# Nanobody edits against an Arabidopsis thioredoxin domain

The target is the thioredoxin domain of 5'-adenylylsulfate reductase-like 4 from Arabidopsis thaliana.

Target sequence: GVESDERPRFVAVTEGDERWLQIALDMIHKNKCDYVALLFYASWCPFSRSFRPSFDVISSLYSSIPHFAIKESSIKPSTLSKYGVHGFPTLLLLNSTMRARYRGTRMLDSLVAFYSDVTG

Starting nanobody (VHH), numbered sequentially: EVQLLESGGGEVQPGGSLRLSCAASGFTFSNSIMSWYRQAPGKQREWVSVILRSGITVYAESVKGRFTISRDNAKNTLYLQMSSLRAEDTAVYYCAKIELTYVGVVYYWGQGTLVTVKP

Modelled complex:
């Protein structure tokens, strides 16, 4: 038979804050990973809510990339500005030399194409 | 009601090949995200491959170059072509539909088909 899975056992997203952003940068600097993924979101934003399932799934497909979801209320506005975050949701893929901002739709297909293009 | 039925499992020697099939019903197959997972005895179920609505495919690193996921939307059937099989590929293989909802991600599973790679 077929059974729905009520809990996403394969999702590897860390809920983060200002401190987790620094941890993510340290992971890249110390060559612990080639990329990190940062999703900046707001709980009051319906676009953030509609995007989250796609982000959750892709974290399981690209499990070698640490994935962090950072709530807007847990990070300073000055830090958001520093990373060019002017709206929600904002998804960044970072490595040691670059930061790539996702500008596609909230659909998983578009997101997978972005990850593939950035990480090669 | 979503129904997924895997077939094609069996016993094979290292280096051999198998093709798994998953017959799907109860949903619009062409609009679905379909995937394969596997579970070795005593281990957690792990992701193997996914094929998206657009036909984009993604593979777990451990199977890249050896496994090919495909779908036939006319037959509502998902496939996994496995080649260069190794002992560590021994597992129950599950067909899965991944549904993205406003409240989260929902997985629908088949019953599984056993693949055994033996010397």
């Amino acid at each position: 038979g077929v059974e729905s899975d009520e809990r996403p056992r394969f999702v590897a997203v860390t809920e983060g804050d200002e401190r987790w952003l620094q941890i993510a940068l340290d992971m890249i600097h110390k060559n612990k990973c080639d990329y990190v993924a940062l999703l900046f979101y707001a709980s009051w934003c319906p676009f953030s809510r509609s995007f989250r399932p796609s982000f959750d799934v892709i974290s399981s497909l690209y499990s070698s990339i640490p994935h962090f979801a950072i709530k807007e209320s847990s990070i300073k506005p000055s830090t958001l500005s520093k990373y060019g975050v002017h709206g929600f949701p904002t998804l960044l893929l970072l490595n040691s030399t670059m930061r790539a901002r996702y500008r596609g739709t909230r659909m998983l297909d578009s997101l997978v194409a972005f990850y593939s293009d950035v990480t090669g | 009601e979503v129904q997924l039925l895997e077939s094609g499992g069996g016993e094979v020697q290292p280096g051999g090949s198998l093709r798994l099939s998953c017959a799907a019903s109860g949903f619009t197959f062409s609009n679905s995200i379909m995937s394969w997972y596997r579970q070795a005895p005593g281990k957690q179920r792990e992701w193997v491959s996914v094929i998206l609505r657009s036909g984009i495919t993604v593979y777990a690193e451990s199977v890249k170059g050896r496994f090919t996921i495909s779908r036939d939307n006319a037959k509502n059937t998902l496939y996994l072509q496995m080649s260069s099989l190794r002992a560590e590929d021994t597992a129950v293989y599950y067909c899965a539909k991944i549904e993205l909802t406003y409240v989260g991600v929902v997985y629908y599973w088949g019953q599984g088909t056993l693949v055994t790679v033996k010397p």

All structures and binding effects described here come from computation rather than measurement.

## Trial 1: I56→R and V105→P

Binder I56, in CDR2, grazes target D109 and V112, while V105, in CDR3, rests on target P53 and V57. The predicted verdict on I56→R with V105→P is improved binding, and both edits enter the parent sequence.

R56 lies against target V112 and A113, and P105 against D56 and V57. The longer arginine may cover more helical surface, and proline may stiffen CDR3, but their contributions cannot be separated.

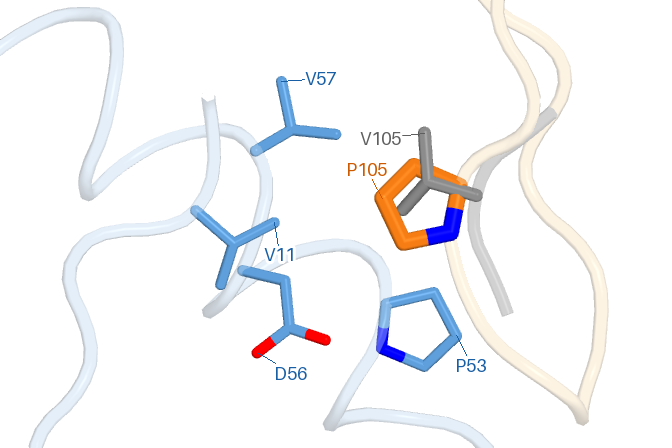
V105→P near target V11, P53, D56 and V57, with the old side chain gray, the new one orange and target residues blue. Each close-up shows one of several predicted models, with close polar atoms joined by dashes; some don't hold up in repeat predictions, and the text doesn't count them.

## Trial 2: L52→T

Binder L52, in CDR2, sits against target L108, D109 and V112. Modelled on the target, L52→T is a probable wash, and the parent sequence stays as it is.

T52 keeps target L108 and D109, loses V112 and adds a hydrogen bond to D109. Binder I33, R56 and V58 gain contacts with target L108, D109 and V112, respectively. These gains plausibly offset the smaller nonpolar surface.

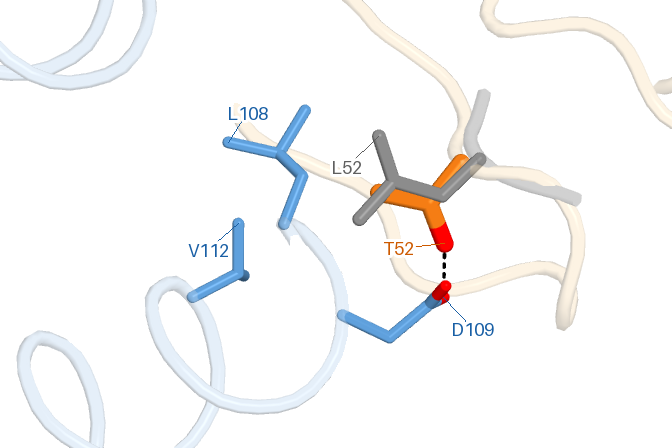
L52→T beside target L108, D109 and V112.

## Trial 3: L100→R

Binder L100, in CDR3, leans on target P53. Under L100→R, predicted binding is far worse, and the edit is dropped.

The variant has no reliable placement on the target, so its contacts are unknown. A long, charged side chain probably fits poorly against the nonpolar proline ring and its surroundings.

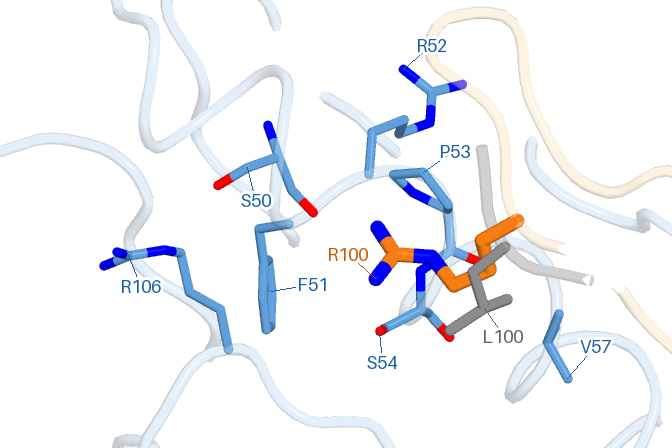
L100→R laid onto the parent pose, with target residues including P53, S54, V57 and R106.

## Trial 4: S54→N

Binder S54, in CDR2, hydrogen-bonds to target D109 through both backbone and side chain. As a result of S54→N, predicted affinity decreases, so serine stays.

N54 retains the backbone bond and touches target D109, but the side-chain bond is gone. The short serine hydroxyl seems better placed than the longer amide to donate to this carboxylate.

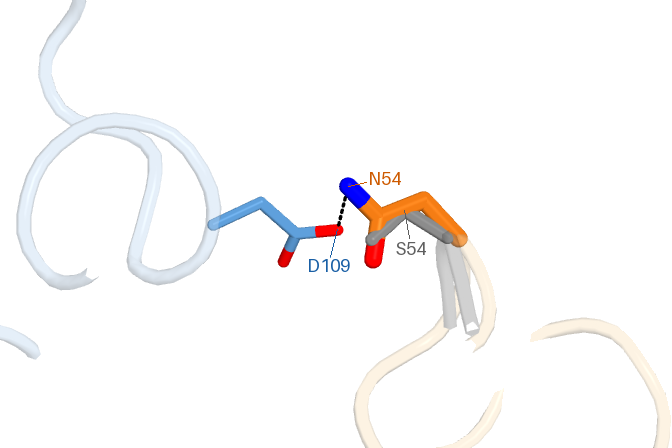
Binder S54→N beside target D109.

## Trial 5: L52→I and Y102→L

Binder L52 contacts target L108, D109 and V112, and Y102, in CDR3, contacts target S50. The computed verdict on L52→I with Y102→L is greatly reduced binding, and neither edit is kept.

Both new residues keep the same partners, and binder I33 gains target L108, so the contacts do not explain the loss. Altered branching at 52, removal of the aromatic ring at 102, or both could be responsible.

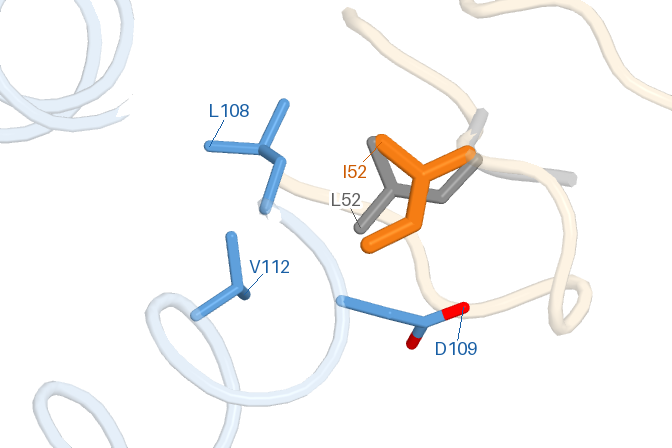
L52→I from the paired edit, with target L108, D109 and V112.

## Trial 6: L52→I

The edit to binder L52, which meets target L108, D109 and V112, now comes alone. Modelled on the target, L52→I is a probable impairment and is not carried forward.

I52 reaches the same residues, while binder I33 gains target L108 and P105 gains target V11. Shape may matter, although β-branching alone is no explanation, since threonine is tolerated. The larger loss in trial 5 suggests that Y102→L adds a cost there.

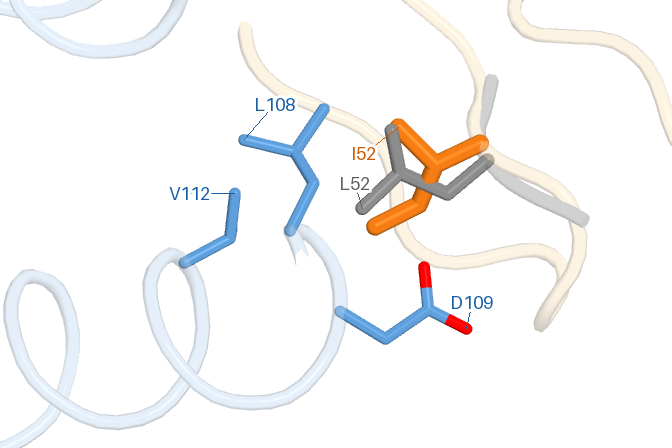
L52→I alone, with target L108, D109 and V112.

## Trial 7: R56→P and Y107→T

Binder R56 lies along target V112 and A113, and Y107, in CDR3, rests against target F10. Under R56→P with Y107→T, binding is expected to be much worse, and the parent sequence is unchanged.

No dependable pose emerges. Proline may distort CDR2, and threonine cannot reproduce an aromatic contact with target F10, but either edit could account for the result.

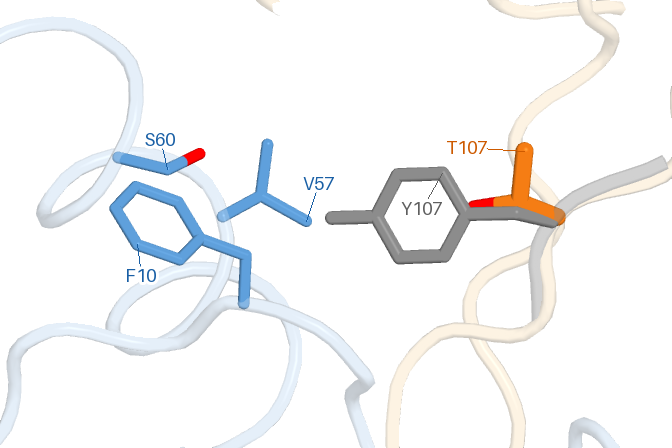
Y107→T with target F10, V57 and S60.

## Trial 8: L100→I and V103→T

In CDR3, binder L100 touches target P53, whereas V103 has no stable partner. As a result of L100→I with V103→T, predicted affinity increases, and both edits join the parent sequence.

I100 spans target P53, V57 and L108, while T103 makes no lasting contact. Binder Y108 gains target V2, and P105 loses target D56. A closer fit of isoleucine to the hydrophobic patch is the likelier cause, though this trial does not isolate it.

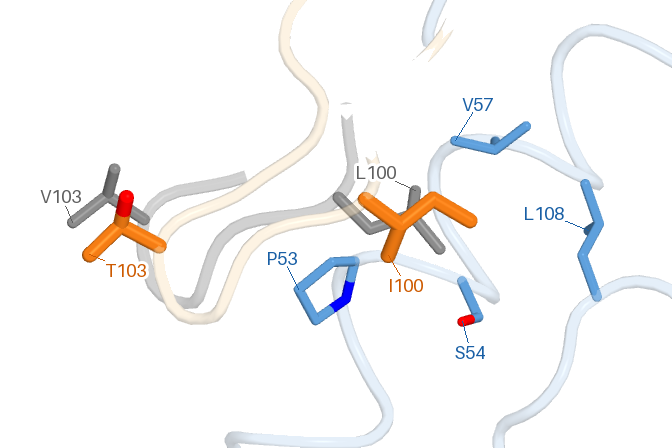
L100→I and V103→T with target P53, S54, V57 and L108.

## Trial 9: V50→Y and T101→V

Binder V50, in CDR2, presses against target L61, and T101, in CDR3, only brushes target P53. The predicted verdict on V50→Y with T101→V is sharply reduced binding, and both edits are discarded.

The complex cannot be modelled with confidence. Tyrosine may be too bulky for the space beside target L61, although loss of the threonine hydroxyl could also contribute.

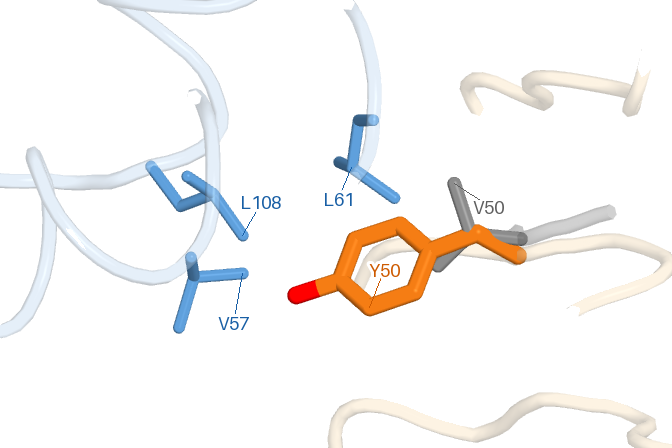
V50→Y with target V57, L61 and L108.

## Trial 10: R53→P and V106→I

Binder R53, in CDR2, skims target M107 and D109, and V106, in CDR3, has no consistent target contact. Modelled on the target, R53→P with V106→I is a probable wash, and neither edit is adopted.

P53 lightly touches target D109, I106 just reaches target R7, and binder Y108 loses target V2. Both edited positions appear peripheral, which would explain their tolerance.

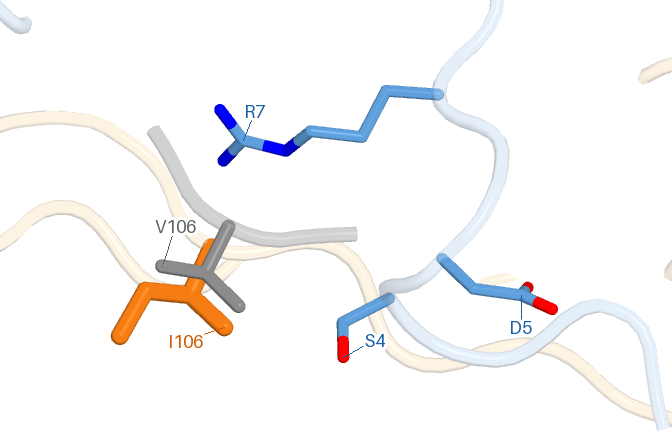
V106→I with target S4, D5 and R7.

## Trial 11: Y107→F and Y108→H

In CDR3, binder Y107 contacts target F10, and Y108 contacts target V2. Under Y107→F with Y108→H, computed binding is far worse, so both tyrosines remain.

F107 instead meets target P8, H108 meets target S4, and binder P105 regains target D56. Losing the hydroxyl at 107 or placing a smaller, polar ring at 108 may weaken the fit to the target's N-terminal stretch.

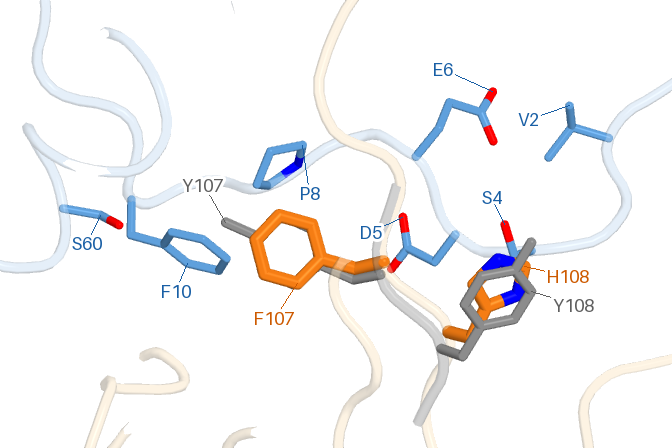
Y107→F and Y108→H with target residues including V2, S4, P8 and F10.

## Trial 12: Y108→L

Binder Y108 sits against target V2. With Y108→L, predicted affinity holds, and the parent sequence keeps tyrosine.

L108 has no persistent target contact, so the interaction with V2 looks dispensable. This casts suspicion on Y107→F in trial 11, although a penalty specific to histidine remains possible.

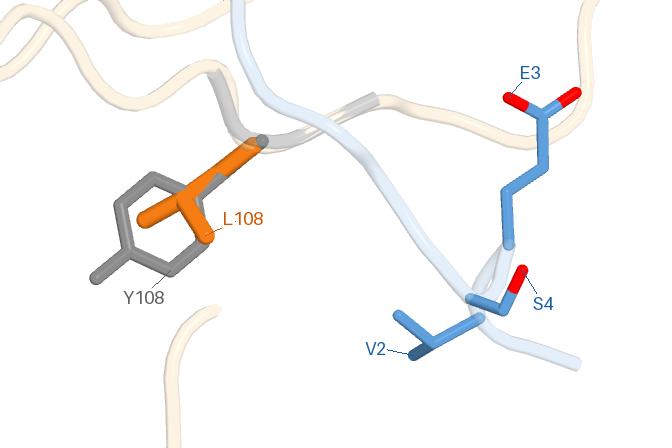
Binder Y108→L with target V2, E3 and S4.

## Trial 13: G104→K

Binder G104, in CDR3, makes glancing contact with target P53. The computed verdict on G104→K is improved binding, and the edit enters the parent sequence.

K104 also only grazes target P53, while binder I100 gains target S54. Direct contacts do little to explain the gain. Replacing glycine may restrain the loop, or the positive charge may complement the target's acidic N-terminal stretch, though no salt bridge is seen.

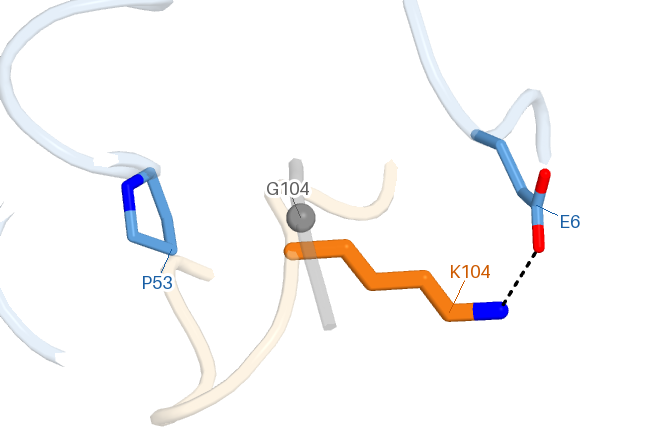
G104→K with target E6 and P53.

## Trial 14: V50→L and T101→E

Binder V50 rests on target L61, and T101 now forms a backbone hydrogen bond with target R106. Modelled on the target, V50→L with T101→E is a probable impairment, and the pair is dropped.

The pose shifts, leaving L50 in faint contact with target L61 and V112 and E101 without a steady partner. Binder Y37 loses target F10, and L52 loses target L108. Target D109 trades its backbone bond with binder S54 for one with R53, and gains packing from binder I33 and R53. Extra bulk at 50 or negative charge at 101 may displace the binder.

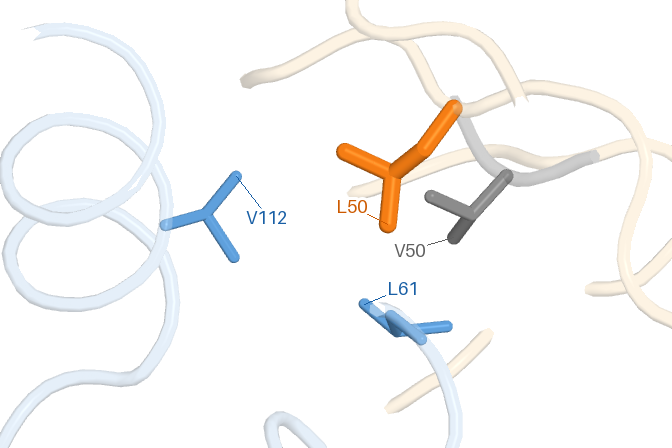
V50→L with target L61 and V112.

## Trial 15: I100→L

Binder I100 covers target P53, S54, V57 and L108, and this edit restores the starting residue. Under I100→L, predicted binding is worse, so isoleucine stays.

L100 retains only target P53. Binder V58 loses target V112, and P105 regains target D56. The reversion isolates position 100 and supports the inference that isoleucine's shape fills this patch better than its isomer's.

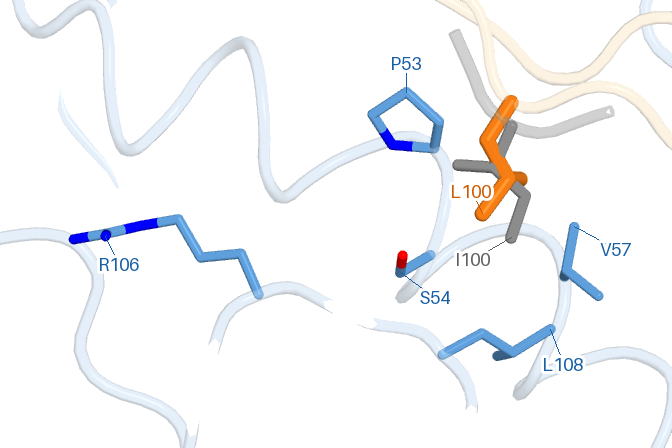
I100→L with target P53, S54, V57, R106 and L108.

## Trial 16: I100→D

Binder I100 again starts against target P53, S54, V57 and L108. As a result of I100→D, predicted affinity decreases steeply, and the edit is rejected.

The variant finds no trustworthy pose. Burying a carboxylate on this largely nonpolar surface is probably costly, and the arginine result suggests that neither charge suits it.

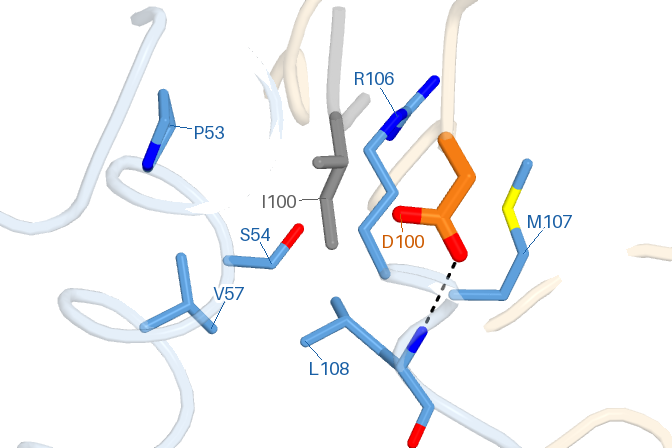
I100→D with target residues including P53, S54, V57 and L108.

## The final design and what the target favors

The best design is that of trial 13, carrying I56→R, L100→I, V103→T, G104→K and V105→P. It is predicted to bind far better than the starting nanobody, with a confidently modelled interface.

Final sequence: EVQLLESGGGEVQPGGSLRLSCAASGFTFSNSIMSWYRQAPGKQREWVSVILRSGRTVYAESVKGRFTISRDNAKNTLYLQMSSLRAEDTAVYYCAKIEITYTKPVYYWGQGTLVTVKP

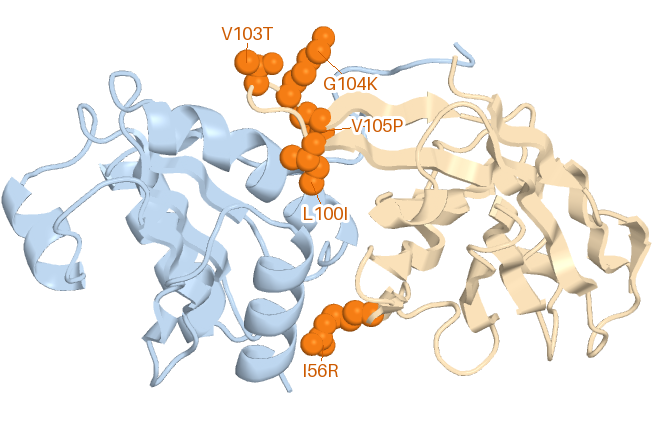
The final complex, with the target pale blue, the binder pale orange and side chains that differ from the start as orange spheres.

The predictions favor closely fitted nonpolar side chains over the target's helices. Isoleucine is the best residue tried at binder position 100, bridging target P53, S54, V57 and L108. Around it, binder P105 covers target P53 and V57, I98 meets V57, and I33 meets L108. Binder W47 and V50 both rest on target L61.

In CDR2, the predictions favor a small hydrogen-bond donor, serine, at 54 for target D109, and leucine at 52, where threonine does about as well. Binder R56 lies on target V112 and A113, and V58 on Y62 and V112. Elsewhere, binder T101 makes a backbone hydrogen bond to target R106, and binder aromatics complete the interface: Y102 on target S50 and R106, Y37 on F10, and Y107 now on P8. Lysine is preferred to glycine at binder 104 despite little direct contact, while 53 and 106 tolerate the edits tried and 108 accepts leucine.

The predictions disfavor charge at binder 100, isoleucine at 52 and asparagine at 54. On the weaker evidence of paired edits, they also argue against enlarging V50, placing proline at 56, or replacing T101, Y102 or Y107.